# Mutational analysis of a nanobody designed against Glycomyces ribonuclease VapC

Target, ribonuclease VapC from Glycomyces (possibly a single domain): MIVVDASVLAPALVSFSDSDRRLRAALQEHELAAPGHVNLEVMSILRKYCRRKVLTEERAALAFFDLCELDLERVPTAAFELRIWELRHNFTSYDAAYVALAERFAAELWTFDRKLAAAPGADCVIRVPDSD

Starting nanobody (VHH): EVQLVESGGGLVQPGGSLRLSCAASGGTISTYSIGWFRQAPGKEREFVAAINEARGLIAYADSVKGRFTISADNSKNTAYLQMNSLKPEDTAVYYCAKLRFGGRYDWGQGTLVTVSS

In silico complex, binder last:
Amino acid sequence: MIVVDASVLAPALVSFSDSDRRLRAALQEHELAAPGHVNLEVMSILRKYCRRKVLTEERAALAFFDLCELDLERVPTAAFELRIWELRHNFTSYDAAYVALAERFAAELWTFDRKLAAAPGADCVIRVPDSD
Amino acid sequence: EVQLVESGGGLVQPGGSLRLSCAASGGTISTYSIGWFRQAPGKEREFVAAINEARGLIAYADSVKGRFTISADNSKNTAYLQMNSLKPEDTAVYYCAKLRFGGRYDWGQGTLVTVSS
């Protein structure tokens, strides 16, 4: 089991590069979990890619269909809100939701957000996949 | 475990219409995404349309927007592609697929559509 954020999911769904395809393959080797709002964050990234003309509307739609078909446990944040609140001094509440969920599952959090990965106060491993 | 069977292909004149069917077994089509793809001779398979009825999500390739309509009938566990205003460029083998993360779709056998006078 790993916890994944939108920074990891979006490139895996779109697969611009060989490293993105390897990331997608790596994700398929794990049970995946995320806070319940993860889909909104992925949709925001896909929308941004389309507005910047990096991604066609067709490919964005297929990426979103792939997100819908992904075997991903989406956990409502109500179950760990107290831990999210405790983390507030080192993490935004959105980031803390991922950290708290990873702690709850005794799982790694995978993210490409280096500020999140470098921040103190988490009781879980925060990993940057394919970081060289 | 999911099996998809296409039907409704055939020969049609330019400007004509056809309705393709994708009958599913081994699951309920309203709960997952079904896509239509096509492959013309000597070309790569390309996206045509997709639907996820439970999520109310529909998408079309630009080349077919306004001419093709994707739908699903849960009572028959069947997805449809209504193709109107057909052009010779629409000639291809049409495939339906259950979409899956990772691009390893469950494909049907294909049905040939020929648009020719």

Residues are numbered sequentially along each chain, without an antibody numbering scheme. All structures and binding outcomes described here come from computation, and none is an experimental measurement.

The site is largely helical. In the starting model, binder S33 (CDR1), A50, N52 and L57 (CDR2), and L99 (CDR3) surround target F65, while S33 and N52 hydrogen-bond to target E69. Binder F47, in the framework, rests on target E58 and L62, and binder R55 meets target C68. From CDR3, F101 reaches a patch formed by target L13, R24, Q28, D66 and L70.

Each variant is made from, and compared with, the current lead, which is initially the starting design.

## 1. F101D and G102N

With F101D and G102N in CDR3, the modelled interface deteriorates, and the starting design remains the lead. Binder F101 lies against target L13, R24, Q28, D66 and L70, whereas G102 only grazes R24 and Q28. The variant cannot be placed reliably. Replacing a ring with a carboxylate near two leucines and an aspartate is plausibly costly, but the mutations are not separated.

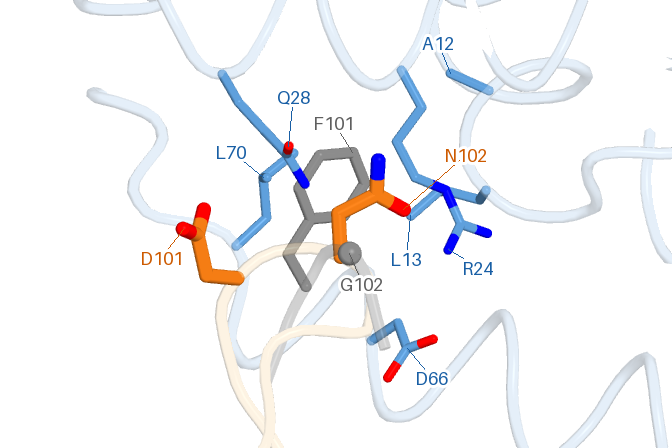
F101D and G102N near target L13, R24, Q28, D66 and L70, with old side chains gray, new ones orange and target residues blue. In every panel, a dashed line is a polar contact in that particular model; a bond that most other predictions lack is treated as absent in the text.

## 2. Y32F and R100K

Y32F in CDR1, together with R100K in CDR3, gives a better predicted binder, and both are carried forward. Before and after, binder position 32 only brushes target E69, and position 100 brushes D66 and E69. One mutation removes a hydroxyl, and the other preserves a positive charge beside acidic residues. Elsewhere, binder Y105 gains a hydrogen bond to target D66. This may reflect a small loop adjustment, which cannot be assigned to either mutation.

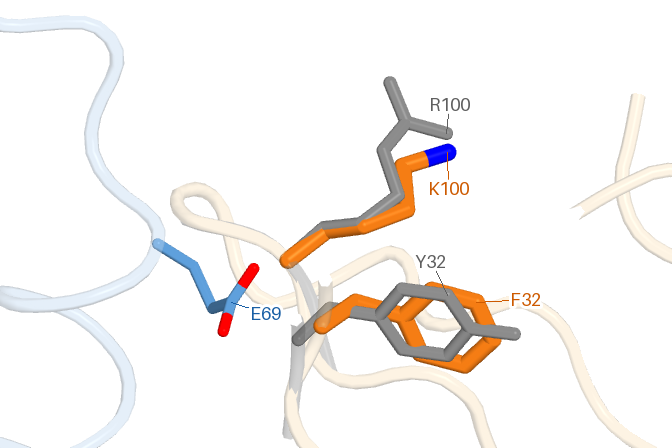
R100K and Y32F shown with target E69.

## 3. F101Y and Y105H

The CDR3 pair F101Y and Y105H scores about level with the current lead and is not retained. Binder Y101 keeps the contacts with target L13, R24, Q28 and L70 and adds D66, but loses a backbone hydrogen bond to Q28. Binder H105 makes no persistent contact, so the bond from Y105 to target D66 disappears, while the backbone of binder G102 forms one instead. Gains and losses may offset each other.

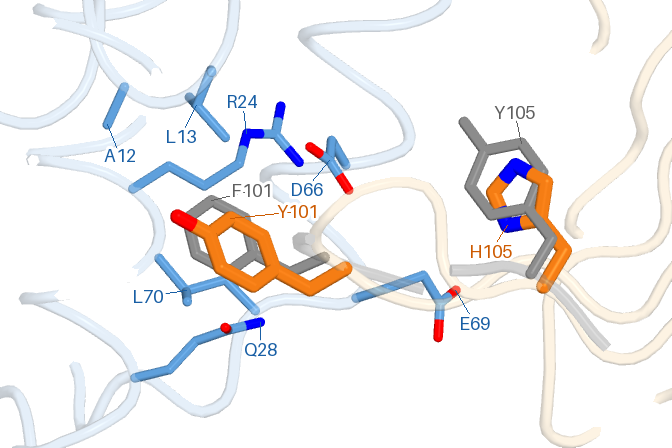
F101Y and Y105H with target L13, R24, Q28, D66, E69 and L70.

## 4. N52S

N52S, in CDR2, scores below the current lead and is discarded. Binder N52 both contacts target F65 and hydrogen-bonds to E69, whereas serine keeps only the F65 contact. The shorter side chain probably reaches less well toward the carboxylate and fills less space beside the ring.

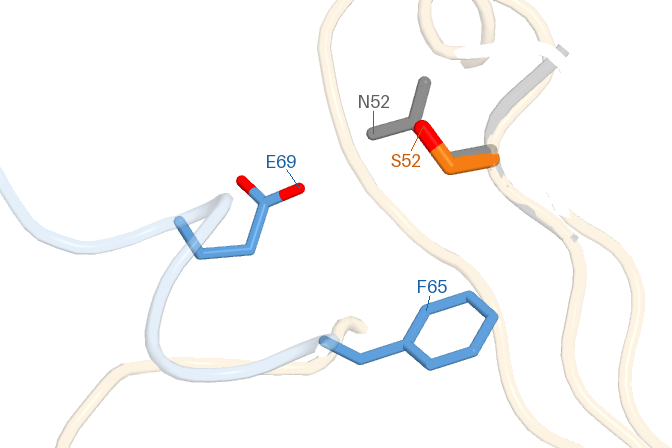
N52S beside target F65 and E69.

## 5. L57F

The modelled interface improves with L57F in CDR2, and this variant becomes the current lead. Like leucine, the new phenylalanine sits against target F64 and F65, but its broad ring likely covers these aromatic residues more fully. The gain comes despite the loss of two hydrogen bonds, from binder R55 to the backbone of target C68 and from binder Y105 to target D66.

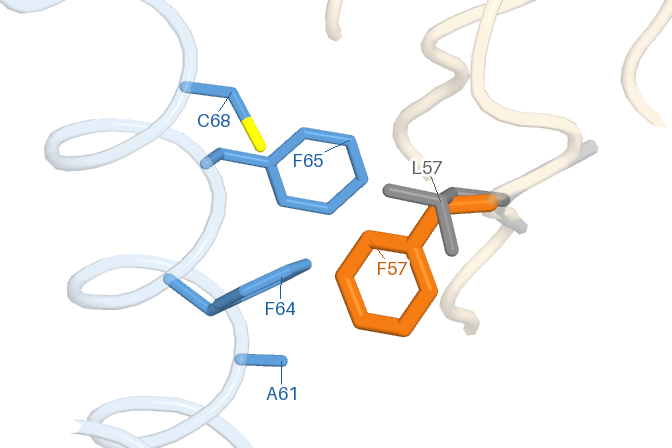
L57F with target A61, F64, F65 and C68.

## 6. E53Y

E53Y, also in CDR2, leaves predicted binding essentially unchanged and is not adopted. Neither glutamate nor tyrosine at this binder position engages the target consistently, which may explain why such different side chains perform alike. The hydrogen bond from binder N52 to target E69 is lost without an evident penalty.

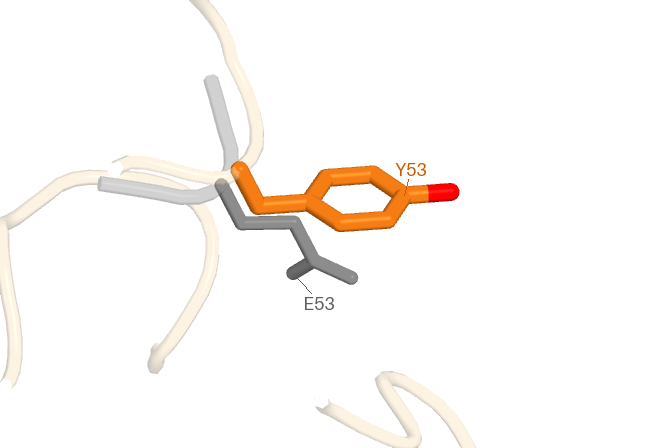
E53Y, with no target residue near enough to be drawn.

## 7. L99Y

L99Y in CDR3 yields a much poorer predicted binder and is dropped. Binder L99 nestles against target F65, but with tyrosine the model finds no dependable binding arrangement. The space may suit a compact aliphatic side chain and be too tight for a long, rigid ring with a polar tip.

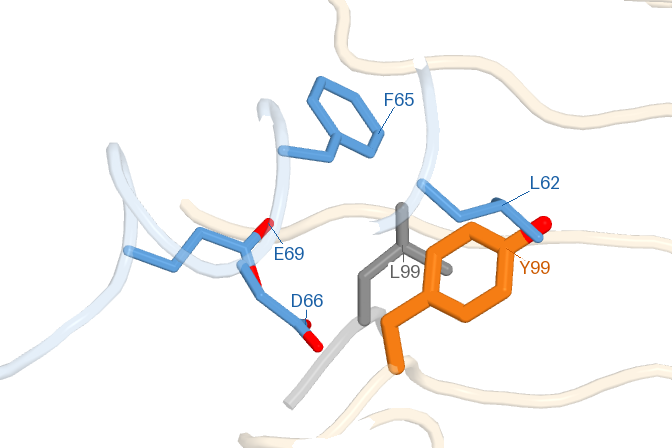
L99Y among target L62, F65, D66 and E69.

## 8. S33V and G102N

Combining S33V in CDR1 with G102N in CDR3 scores far below the current lead, and neither is kept. Binder S33 contacts target F65 and E69 and hydrogen-bonds to E69 through both backbone and side chain, while G102 lightly touches target R24 and D66. The variant's placement is uncertain. Valine lacks the bonding hydroxyl, and asparagine may restrict a loop that relies on glycine's flexibility. G102N also occurs in variant 1, so its own effect remains unresolved.

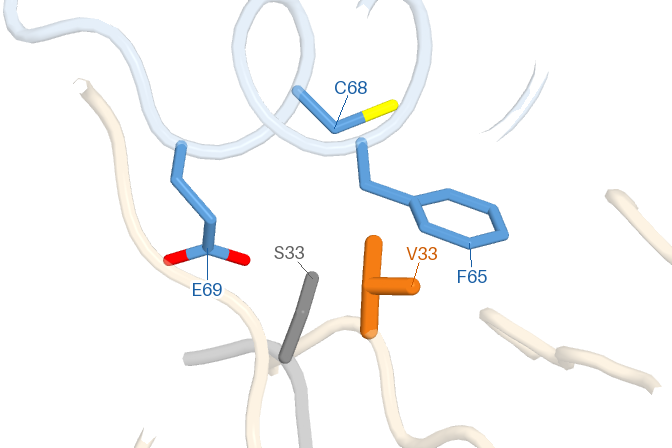
S33V with target F65, C68 and E69.

## 9. K100E

On introducing K100E in CDR3, the modelled interface deteriorates sharply, so lysine stays. Both side chains make only glancing contact with target D66 and E69, and binder F37 even gains a contact with target L62. Packing therefore does not explain the decline. Electrostatic repulsion is the likely cause, since a negative charge now faces two carboxylates where arginine and lysine are both tolerated.

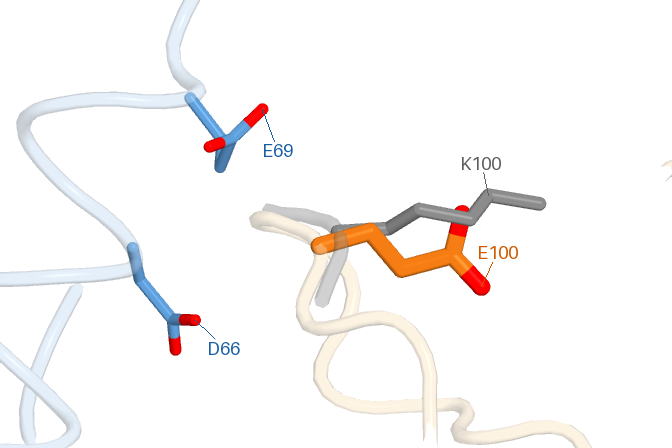
K100E near target D66 and E69.

## 10. N52S and F57E

The CDR2 mutations N52S and F57E together make a far poorer predicted binder, which is set aside. In the current lead, binder N52 contacts target F65 and bonds to E69, and F57 covers target F64 and F65. No trustworthy complex emerges for the variant. N52S is already unfavorable alone in an earlier lead, and a charge against two phenylalanines probably adds to the cost.

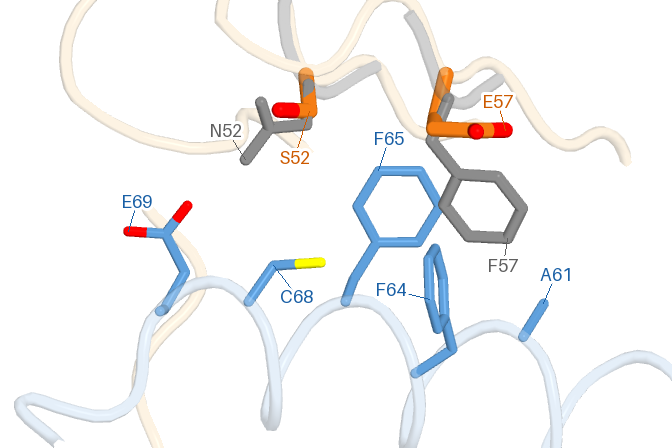
F57E and N52S with target A61, F64, F65, C68 and E69.

## 11. F32L and F57S

With F32L in CDR1 and F57S in CDR2, the variant scores well below the current lead and is not pursued. Binder F32 has only marginal contact with target E69, whereas F57 rests on F64 and F65. The model no longer settles on a binding mode. Loss of nonpolar surface at position 57 is the more obvious explanation, although F32L could also disturb CDR1.

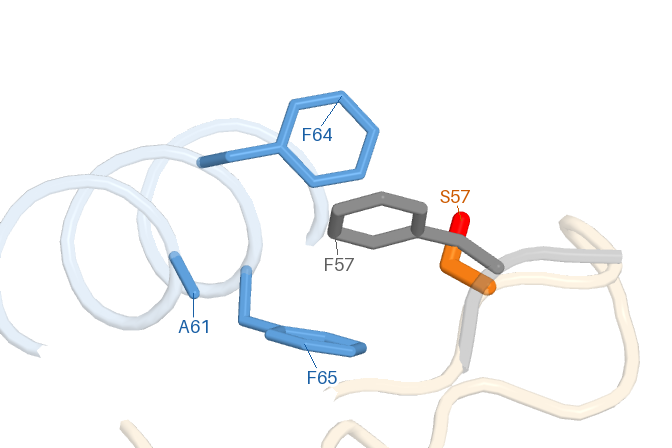
F57S beside target A61, F64 and F65.

## 12. F101Y

F101Y alone, in CDR3, scores above the current lead and replaces it. Tyrosine preserves the contacts with target L13, R24, Q28, D66 and L70 and adds a hydrogen bond to the backbone of R24. Its hydroxyl plausibly secures the ring in this partly polar patch, and the loss of the bond from binder N52 to target E69 does not prevent the gain. The neutral result of variant 3 may reflect the accompanying Y105H or the different background, which lacks L57F.

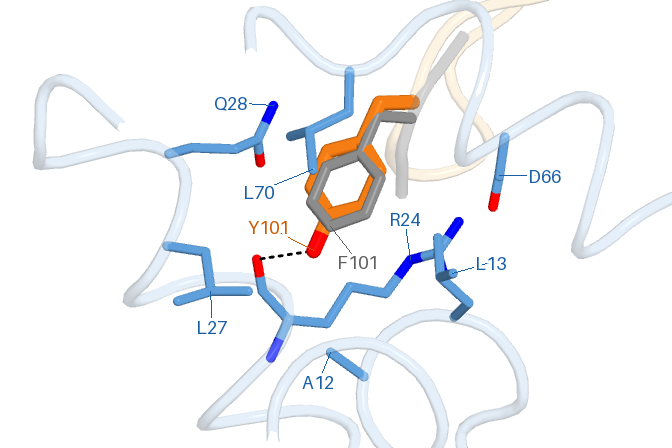
F101Y with target A12, L13, R24, L27, Q28, D66 and L70.

## 13. L99R

L99R in CDR3 causes the modelled interface to deteriorate severely, and leucine is retained. The contact between binder L99 and target F65 gives way to a complex that cannot be modelled with confidence. Although target D66 and E69 are nearby, arginine fails as tyrosine does, suggesting that this position accommodates large, polar-ended side chains poorly.

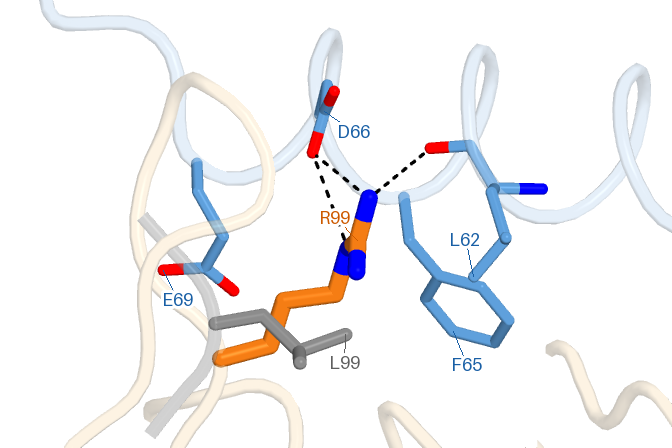
L99R among target L62, F65, D66 and E69.

## 14. F57A and G103L

A much poorer predicted binder results from F57A in CDR2 with G103L in CDR3, and the lead is unchanged. Binder F57 lies on target F64 and F65, while G103 merely skims target R24. The variant has no well-defined position on the target. Alanine removes most of the packing surface and leucine may crowd or stiffen CDR3, but their shares are unknown.

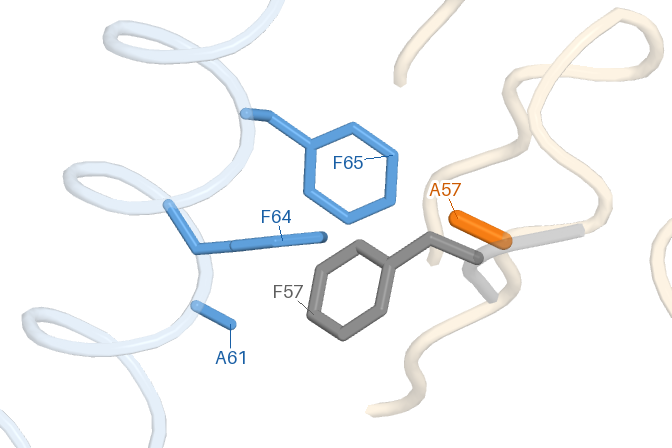
F57A with target A61, F64 and F65.

## 15. F57G

F57G in CDR2 scores far below the current lead and is not carried forward. Where binder F57 covers target F64 and F65, glycine retains only a faint contact with F65. This single mutation supports the inference that nonpolar bulk matters here, consistent with the variants carrying glutamate, serine or alanine.

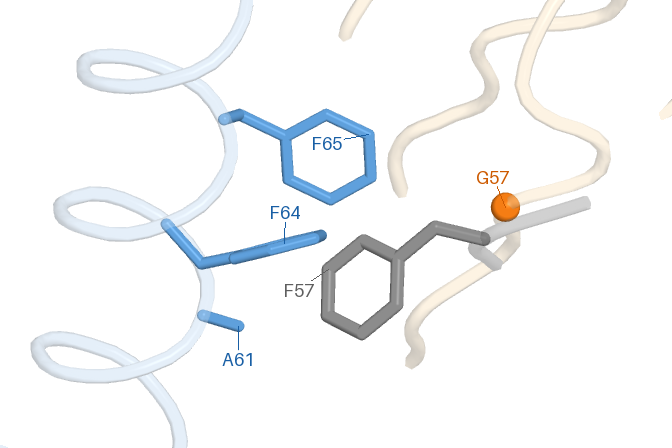
F57G beside target A61, F64 and F65.

## Final design and requirements of the site

The best design is variant 12, which carries Y32F, L57F, R100K and F101Y: EVQLVESGGGLVQPGGSLRLSCAASGGTISTFSIGWFRQAPGKEREFVAAINEARGFIAYADSVKGRFTISADNSKNTAYLQMNSLKPEDTAVYYCAKLKYGGRYDWGQGTLVTVSS

It is a far better predicted binder than the starting design, although confidence in its modelled interface is moderate.

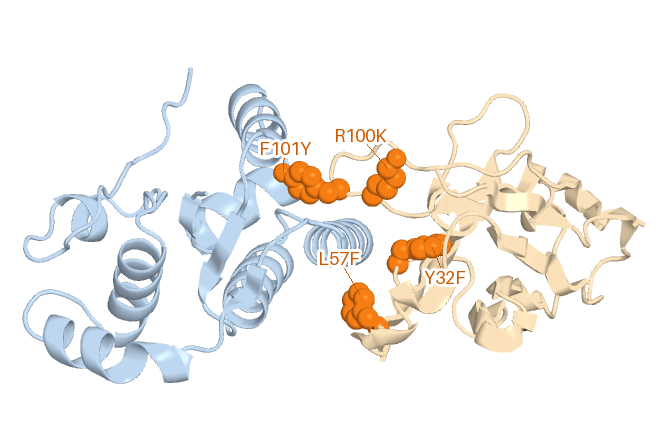
The final complex, with the target pale blue, the binder pale orange and side chains that differ from the start as orange spheres.

The predictions favor a close nonpolar fit around target F65, which is contacted by binder S33, A50, N52, F57, A59 and L99. Binder position 57 does best with phenylalanine, spanning target F64 and F65, while position 99 prefers leucine to tyrosine or arginine. At position 101, tyrosine is favored, combining ring packing with a hydrogen bond to the backbone of target R24.

Near target D66 and E69, the models favor a positive residue at binder position 100 and asparagine over serine at 52, even though the N52 hydrogen bond is absent from the final design. Binder S33 keeps its bonds to target E69 and is prudent to preserve, as are G102 and G103, although none is mutated alone. The clearest changes to avoid, by these predictions, are small or charged residues at binder position 57, large polar-ended residues at 99, and a negative charge at 100.